A minibinder for the 24 kDa subunit of NADH dehydrogenase

Our target comes from the respiratory-chain NADH dehydrogenase 24 kDa subunit of Bacillota: MKVTVCMGSRCTMMGANQIYDQLEYIANELCGPESELCSSKNLELNISKCLNLCKGENERKAPIVVIDDEIVYNATPQVVSEKVMEALRQDI

We start from this 92-residue minibinder: SKAEKDAFWKLIMSNMLFGFNFKMAKKAKKIPKREVKIMKKLTSKQKKIMRKVLVKQKSRAEEKAKEAPERMKDALESIDELLKEVDSLPNN

The two are predicted to dock like this:
Amino acid sequence: MKVTVCMGSRCTMMGANQIYDQLEYIANELCGPESELCSSKNLELNISKCLNLCKGENERKAPIVVIDDEIVYNATPQVVSEKVMEALRQDI
Amino acid sequence: SKAEKDAFWKLIMSNMLFGFNFKMAKKAKKIPKREVKIMKKLTSKQKKIMRKVLVKQKSRAEEKAKEAPERMKDALESIDELLKEVDSLPNN
């Protein structure tokens, strides 16, 4: 799965760095290569400077995170973590 | 069963994500009775994995405590209580 965090000025001001920090923790520590908790599904974590989704009507919807084909507006570390972990879930 | 695996996953998600919501950790100073019931039904594999997750969450909380010590104090106490409960569980 592919997760892209918008690091435009507005998104950064609204807390995009906290979201990215949590996603790195998930990718490297919680669901790292030898994790028994998560499936072996690959997590690709990316940063984008501008997604053109923060302009106009969407200016008040920052921060923005794109998870595969889903655009998450007003993203929080909690909401993004829940979506990512559900996608990486394996039944134990 | 599928229901038991769902309950374990929800238990992990609830406790993995509480670090994002320090107000929630502050209110829930005791482990909810519902979560205690789920913990008592964990298999040995689930117990091992939950302990590993909680240890990683503790390490992350200790690292962040250098910047926000009072907020992380409640989180660390909650993690320690969960670890005590996991360690007190019988093997299944």
């Amino acid at each position: 799965m592919k997760v892209t965090v918008c690091m435009g000025s507005r998104c950064t001001m609204m807390g995009a760095n906290q979201i990215y920090d949590q996603l790195e923790y998930i990718a490297n520590e919680l669901c790292g290569p030898e994790s028994e908790l998560c499936s072996s599904k690959n997590l690709e974590l990316n940063i984008s400077k501008c997604l053109n989704l923060c302009k106009g009507e969407n200016e008040r919807k920052a921060p923005i995170v794109v998870i595969d084909d889903e655009i998450v507006y007003n993203a929080t570390p909690q909401v993004v973590s829940e979506k990512v972990m559900e996608a990486l879930r394996q039944d134990i | 069963s599928k229901a038991e695996k769902d309950a374990f996953w929800k238990l992990i998600m609830s406790n993995m994500l509480f670090g994002f919501n320090f107000k929630m950790a502050k209110k829930a100073k005791k482990i909810p009775k519902r979560e205690v019931k789920i913990m008592k039904k964990l298999t040995s594999k689930q117990k091992k994995i939950m302990r590993k997750v909680l240890v990683k969450q503790k390490s992350r909380a200790e690292e962040k405590a250098k910047e926000a010590p009072e907020r992380m104090k409640d989180a660390l106490e909650s993690i320690d209580e969960l670890l005590k409960e996991v360690d007190s569980l019988p093997n299944n």

The site combines acidic target residues, including D21, E29 and E36, with the nonpolar surfaces of Y25, L30, L37, M85 and the terminal I92. From binder helix 1, W9 lies against target L37, M85 and R89, while D6 forms a salt bridge to that arginine. Binder helix 4 runs from K45, Q46 and I49, beside target I92, to R60 and K64, which pair with target D21.

All the structures and binding effects we will see come from computation, not experiment. Each mutant is built on the running best and compared with it, and substitutions are always in the binder.

1. We begin with W to F at position 9, F to Y at position 20 and I to L at position 49. W9 touches target L37, M85 and R89; F20 meets target Q22 and P77; I49 contacts target E36, L37 and I92. Predicted binding is essentially unchanged, so we keep the starting design. F9 and L49 retain those partners, while Y20 has no steady contact. Similar hydrophobic side chains seem acceptable at 9 and 49.

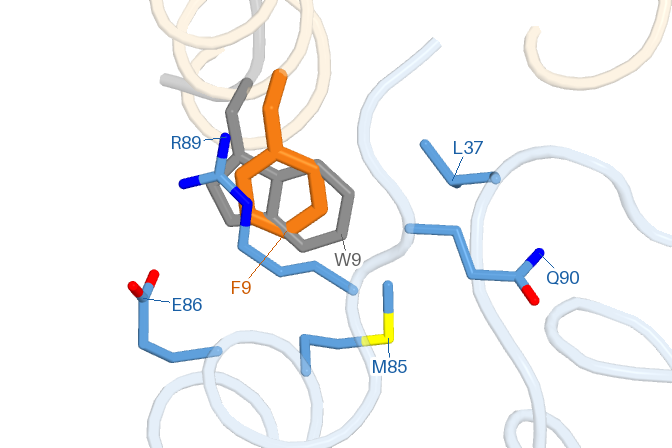
W to F at position 9, with the old side chain gray, the new one orange, and target L37, M85, E86, R89 and Q90 blue. Here and below, any dashes link polar atoms that lie close in one sampled model; the text goes by what most predictions agree on, which may be fewer bonds.

2. Next come E to A at position 4, K to G at position 23 and Q to H at position 57. Only Q57 has a steady contact, a hydrogen bond to target Y25. Predicted binding is improved, and this becomes the running best. H57 keeps that bond, adds a backbone hydrogen bond to Y25 and nestles against target Y25 and L30; binder L17 also reaches target Q78. The ring plausibly helps, though we cannot separate the three substitutions.

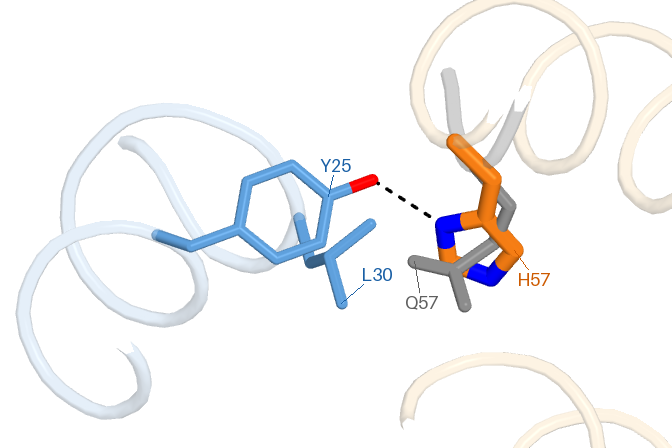
Q to H at position 57, with target Y25 and L30.

3. Now take Q to V at position 46, where glutamine hydrogen-bonds to the backbone of target I92. This mutant has reduced predicted binding. Valine makes no steady contact, and other contacts go too, including binder K45 with target I92, although binder V53 gains target L30. The polar side chain probably helps secure the target's tail.

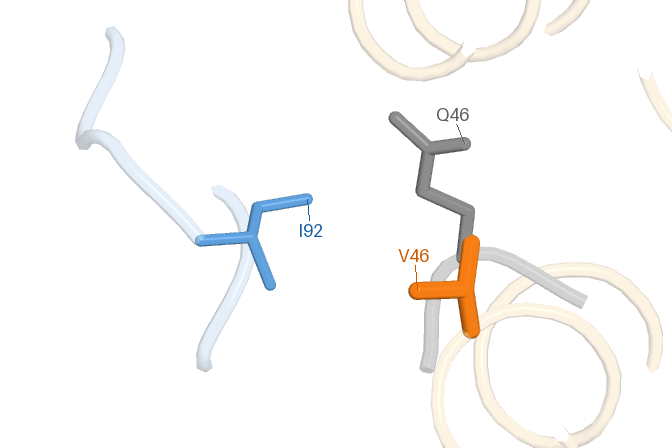
Q to V at position 46, beside target I92.

4. E to K at position 85 reverses a charge in binder helix 5, at a residue with no steady target contact. Predicted binding is improved, and we carry K85 forward. The lysine has no steady partner either, so contacts do not explain the gain. A more positive binder may simply suit this acidic site.

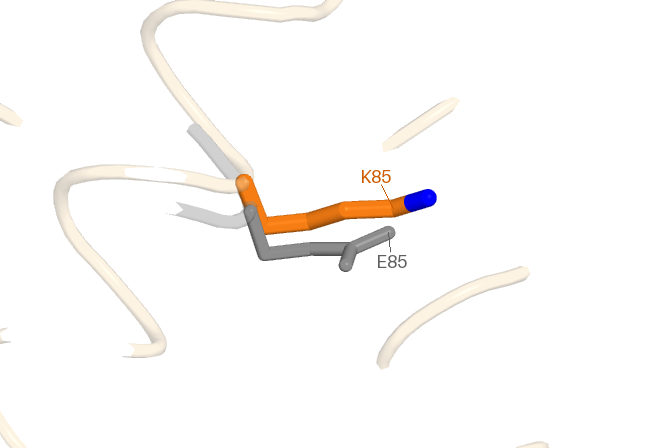
E to K at position 85, with no target residue close enough to draw.

5. What about F to P at position 20, in helix 2, where the ring rests on target Q22? Predicted binding is about unchanged, and the running best stands. Proline makes no steady contact, and binder K56 loses its salt bridge to target E29. Apparently neither the ring nor that bridge is essential.

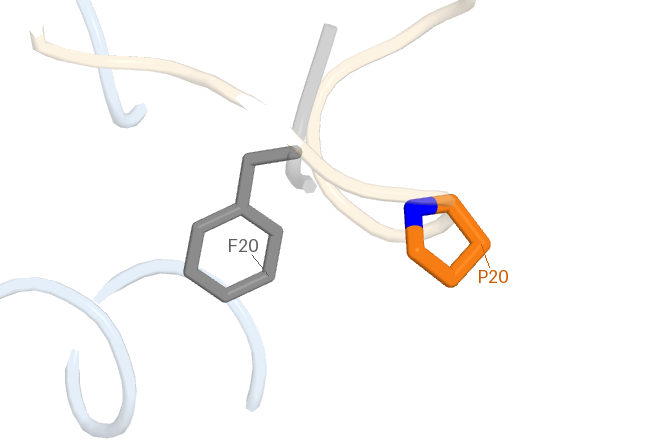
F to P at position 20, with the old binder laid onto the new pose and no target residue near enough to draw.

6. This mutant pairs F to L at position 20 with K to E at position 56. F20 touches target Q22; K56 lies along target Y25 and E29, with a backbone hydrogen bond to the first and a salt bridge to the second. Predicted binding is greatly reduced. L20 loses contact, E56 only grazes E29, and binder Q46 releases target I92. Since position 20 has tolerated change, repulsion between the glutamates is the likelier cause.

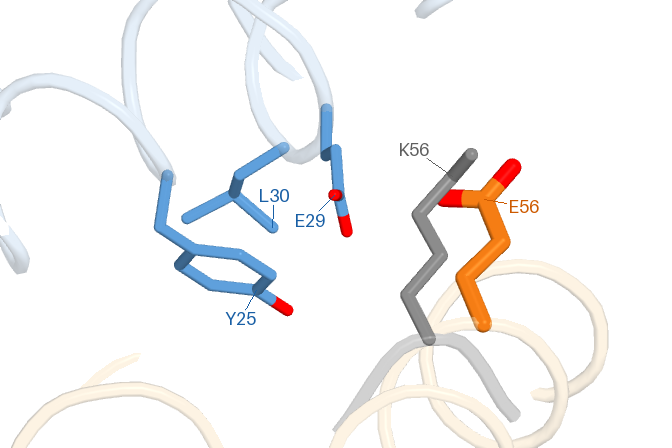
K to E at position 56, with target Y25, E29 and L30.

7. With K to H at position 56, we change only that lysine lying along target Y25 and E29. The result is reduced predicted binding. Histidine touches both and hydrogen-bonds to E29, but the salt bridge and backbone bond are gone, and contacts shift elsewhere. A long, flexible, positive side chain seems to fit better.

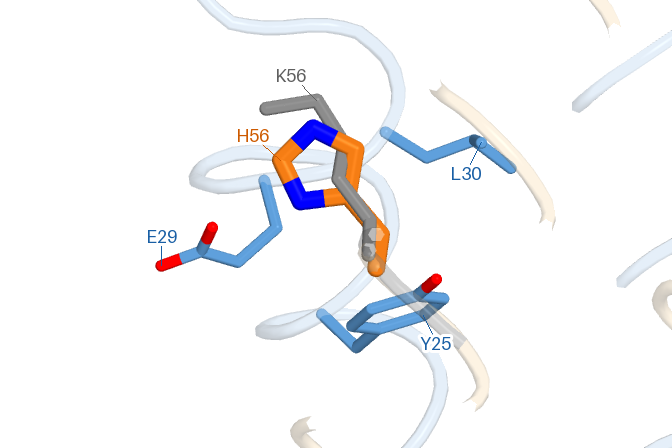
K to H at position 56, with target Y25, E29 and L30.

8. Consider F to K at position 20 with R to L at position 60. F20 meets target Q22, while R60 forms a salt bridge to target D21, hydrogen-bonds to Q22 and leans on Y25. Here predicted binding is sharply reduced. K20 has no steady partner, and L60 keeps only Y25. Losing arginine's polar interactions probably matters most.

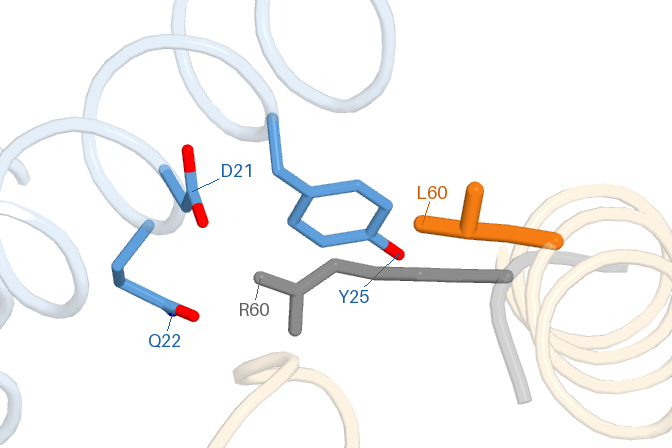
R to L at position 60, with target D21, Q22 and Y25.

9. In helix 1 we have D to Q at position 6 and M to W at position 13. D6 pairs with target R89, and M13 sits against target E82 and M85. Together they leave predicted binding greatly reduced. Q6 loses the salt bridge; W13 keeps methionine's partners and adds target S81. The missing charge, the added bulk or both could be responsible.

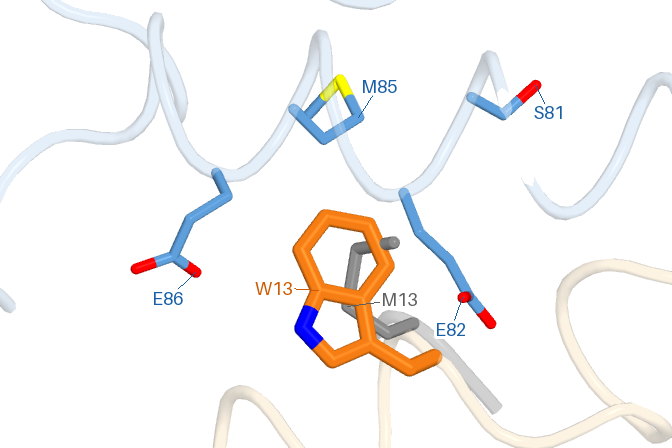
M to W at position 13, with target S81, E82, M85 and E86.

10. In helix 4, take K to E at position 52 and R to M at position 60. K52 pairs with target E36, and R60 engages target D21, Q22 and Y25. Predicted binding is strongly reduced. E52 has no steady contact and M60 retains only Y25. Binder K48 picks up target E36, but that apparently cannot offset losing two positive residues facing acids.

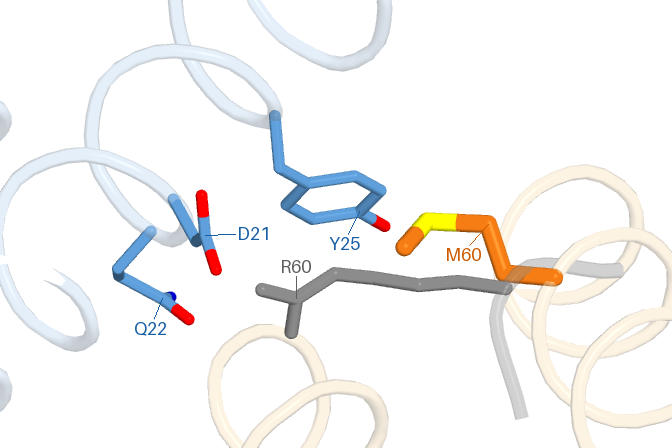
R to M at position 60, with target D21, Q22 and Y25.

11. Here we combine D to E at position 6, F to L at position 8 and M to F at position 16. D6 pairs with target R89 and F8 touches target I92; M16 contacts target I26, L30 and M85, with a backbone hydrogen bond to Q22. Predicted binding is reduced. E6 and L8 keep their partners, while F16 loses M85 and the hydrogen bond and spreads onto target Q22, Y25 and S81. That rearrangement may be the cost, but it is not tested alone.

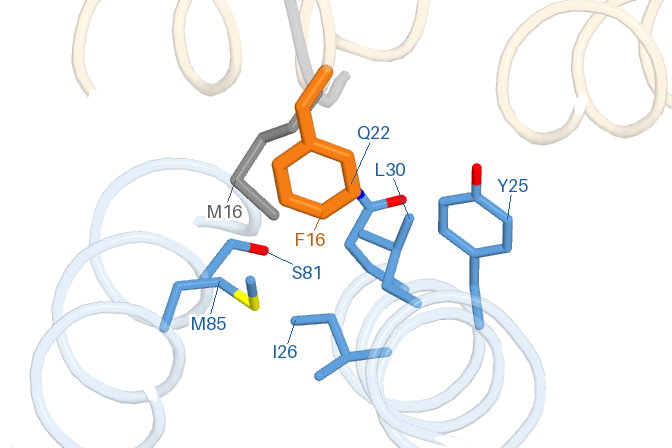
M to F at position 16, with target Q22, Y25, I26, L30, S81 and M85.

12. I to V at position 49 shortens the side chain lying among target E36, L37 and I92. This leaves predicted binding roughly unchanged, and we retain isoleucine. Valine reaches the same residues, and binder W9 gains a hydrogen bond to target E86. As with leucine, the exact aliphatic shape appears to matter little.

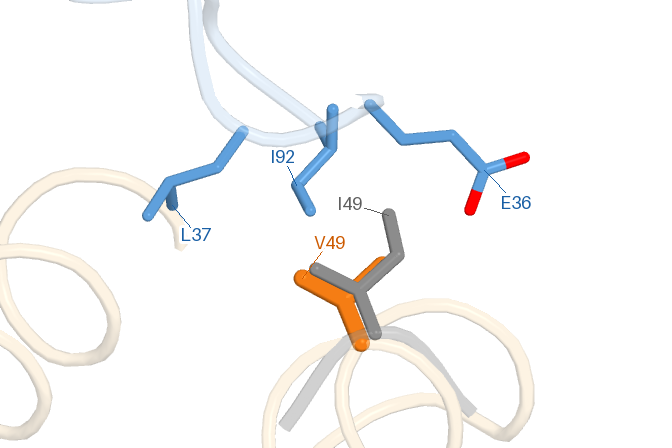
I to V at position 49, with target E36, L37 and I92.

13. Now come K to W at position 45 and I to R at position 49. Both old residues touch target I92, and I49 also meets target E36 and L37. Predicted binding is greatly reduced. The binder cannot be placed reliably, so we cannot read new contacts. A charge at a nonpolar contact, or tryptophan's bulk, may disrupt the fit.

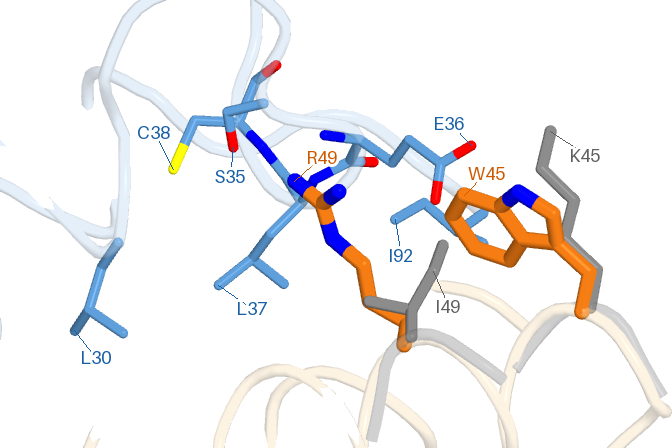
I to R at position 49 and K to W at position 45, laid onto the earlier design's pose, with target L30, S35, E36, L37, C38 and I92.

14. W to E at position 9 replaces the ring lying against target L37, M85 and R89. We find predicted binding strongly reduced. E9 forms a salt bridge with R89, but gives up L37 and M85 and sits near the like charge of target D91. Because phenylalanine is tolerated here, hydrophobic coverage seems worth more than a new ion pair.

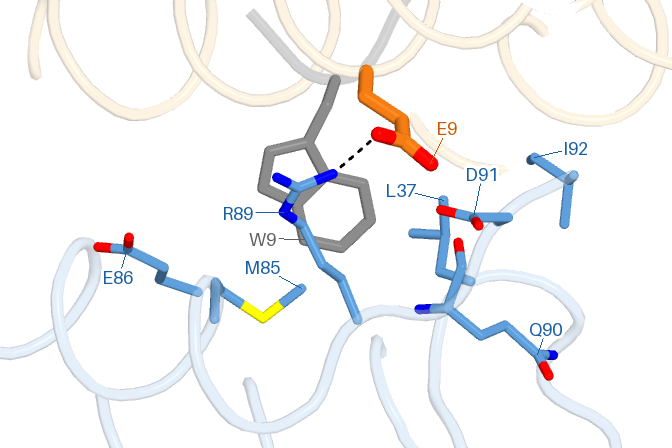
W to E at position 9, with target L37, M85, E86, R89, Q90, D91 and I92.

15. Our next mutant has Q to M at position 46 and K to F at position 56. Q46 touches target I92 and bonds to its backbone; K56 engages target Y25 and E29. Predicted binding is heavily reduced, and the pose is too uncertain to interpret. Neither new side chain offers the old hydrogen-bond donor, a plausible cost at two positions already sensitive to single substitutions.

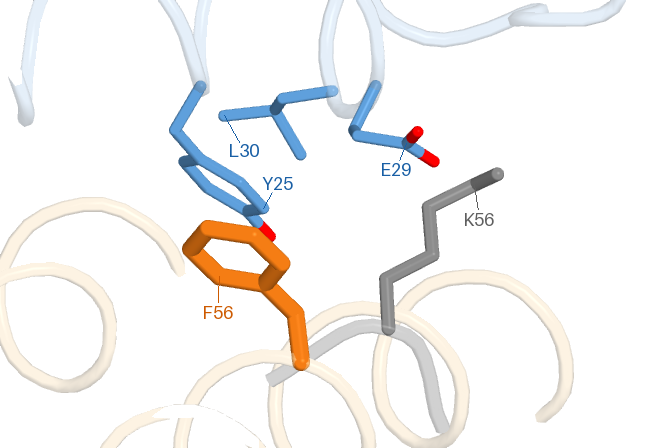
K to F at position 56, with target Y25, E29 and L30.

16. F to E at position 8 arrives with K to M at position 56. F8 rests against target I92, and K56 against target Y25 and E29. For this pair, predicted binding is greatly reduced, and no dependable pose emerges. Adding charge beside a nonpolar residue and removing it beside an acid could both contribute.

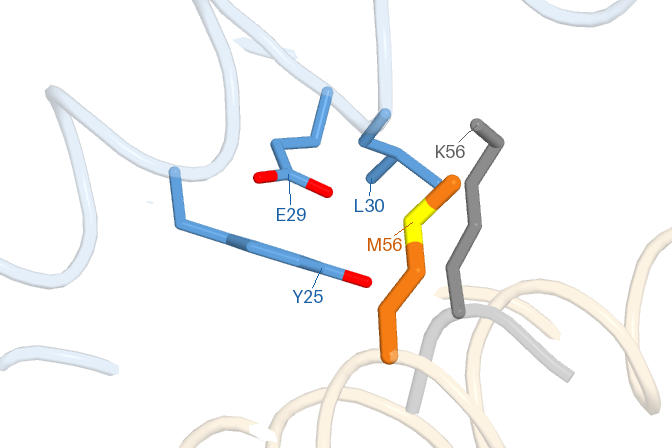
K to M at position 56, with target Y25, E29 and L30.

17. We turn to E to D at position 35, in helix 3, and S to A at position 59, in helix 4. Neither old residue contacts the target steadily. Predicted binding is improved, giving a new running best. The new residues also lack steady partners, and a few contacts disappear, including binder M16 with target I26, so contacts offer no explanation. Alanine might stabilize its helix, but neither substitution is tested alone.

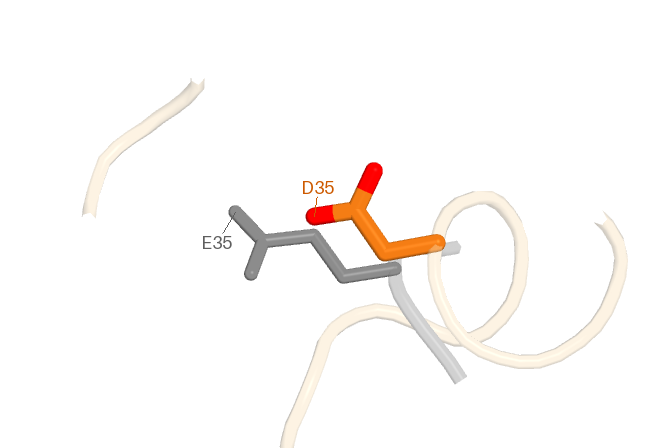
E to D at position 35, with no target residue close enough to draw.

18. Take F to I at position 18 and H to Y at position 57. F18 has no steady contact, whereas H57 hydrogen-bonds to target Y25 and touches target Y25 and L30. Predicted binding is sharply reduced. I18 likewise has no partner, and Y57 keeps only L30. The larger ring probably fits poorly against Y25, although position 18 could affect the binder's fold.

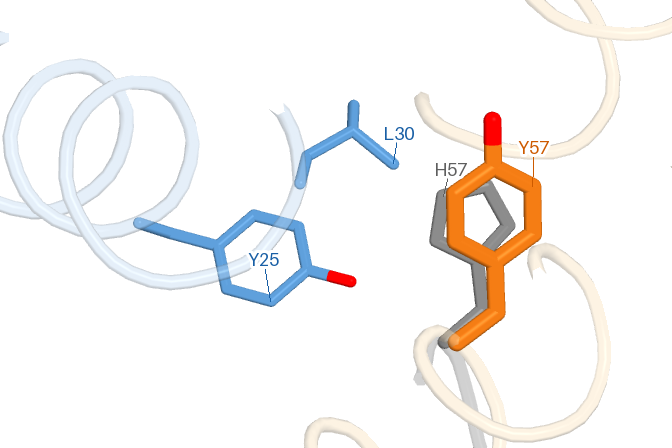
H to Y at position 57, with target Y25 and L30.

19. This mutant carries K to Q at position 45, V to A at position 53 and R to Y at position 60. K45 touches target I92, V53 target L30 and L37, and R60 target D21, Q22 and Y25. The outcome is greatly reduced predicted binding. Q45 loses contact, A53 keeps only L37, and Y60 lies against target Y25 and E29 without arginine's polar bonds. That echoes the other mutants at 60, though all three substitutions may contribute.

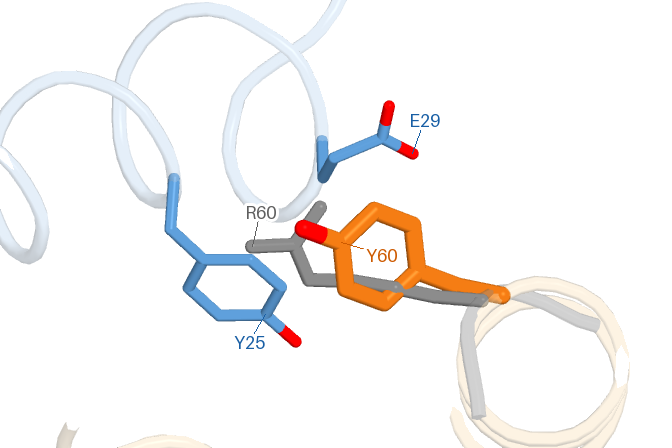
R to Y at position 60, with the old binder laid onto the new pose, beside target Y25 and E29.

The best design overall is mutant 17: SKAAKDAFWKLIMSNMLFGFNFGMAKKAKKIPKRDVKIMKKLTSKQKKIMRKVLVKHKARAEEKAKEAPERMKDALESIDELLKKVDSLPNN

It carries A4, G23, D35, H57, A59 and K85. Its predicted binding is greatly improved over the start, and its interface is modelled with confidence. Of those new residues, only H57 steadily touches the target.

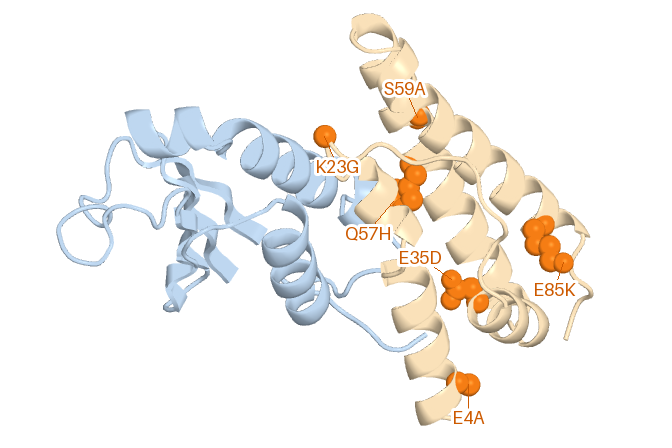
The final complex, with the target pale blue, the binder pale orange and side chains that differ from the start as orange spheres.

So what does this target want? On binder helix 1, the predictions favor an aromatic residue at 9 covering target L37 and M85. With less certainty, since these changed only in combinations, they favor an acid at 6 facing target R89, a hydrophobic residue at 8, and methionines at 13 and nearby 16.

On helix 4, they favor glutamine at 46 for the backbone of target I92, aliphatic residues at 49 and 53 against target L37, and histidine at 57 against target Y25 and L30. They also favor long, positive side chains, with binder K52, K56 and R60 facing target E36, E29 and D21 respectively. Binder position 20 appears forgiving, and positions outside the interface are worth exploring. The predictions argue against placing acids opposite the target's acids, putting charges on its nonpolar patches, or trading the polar side chains at 46, 56 and 60 for hydrophobic ones.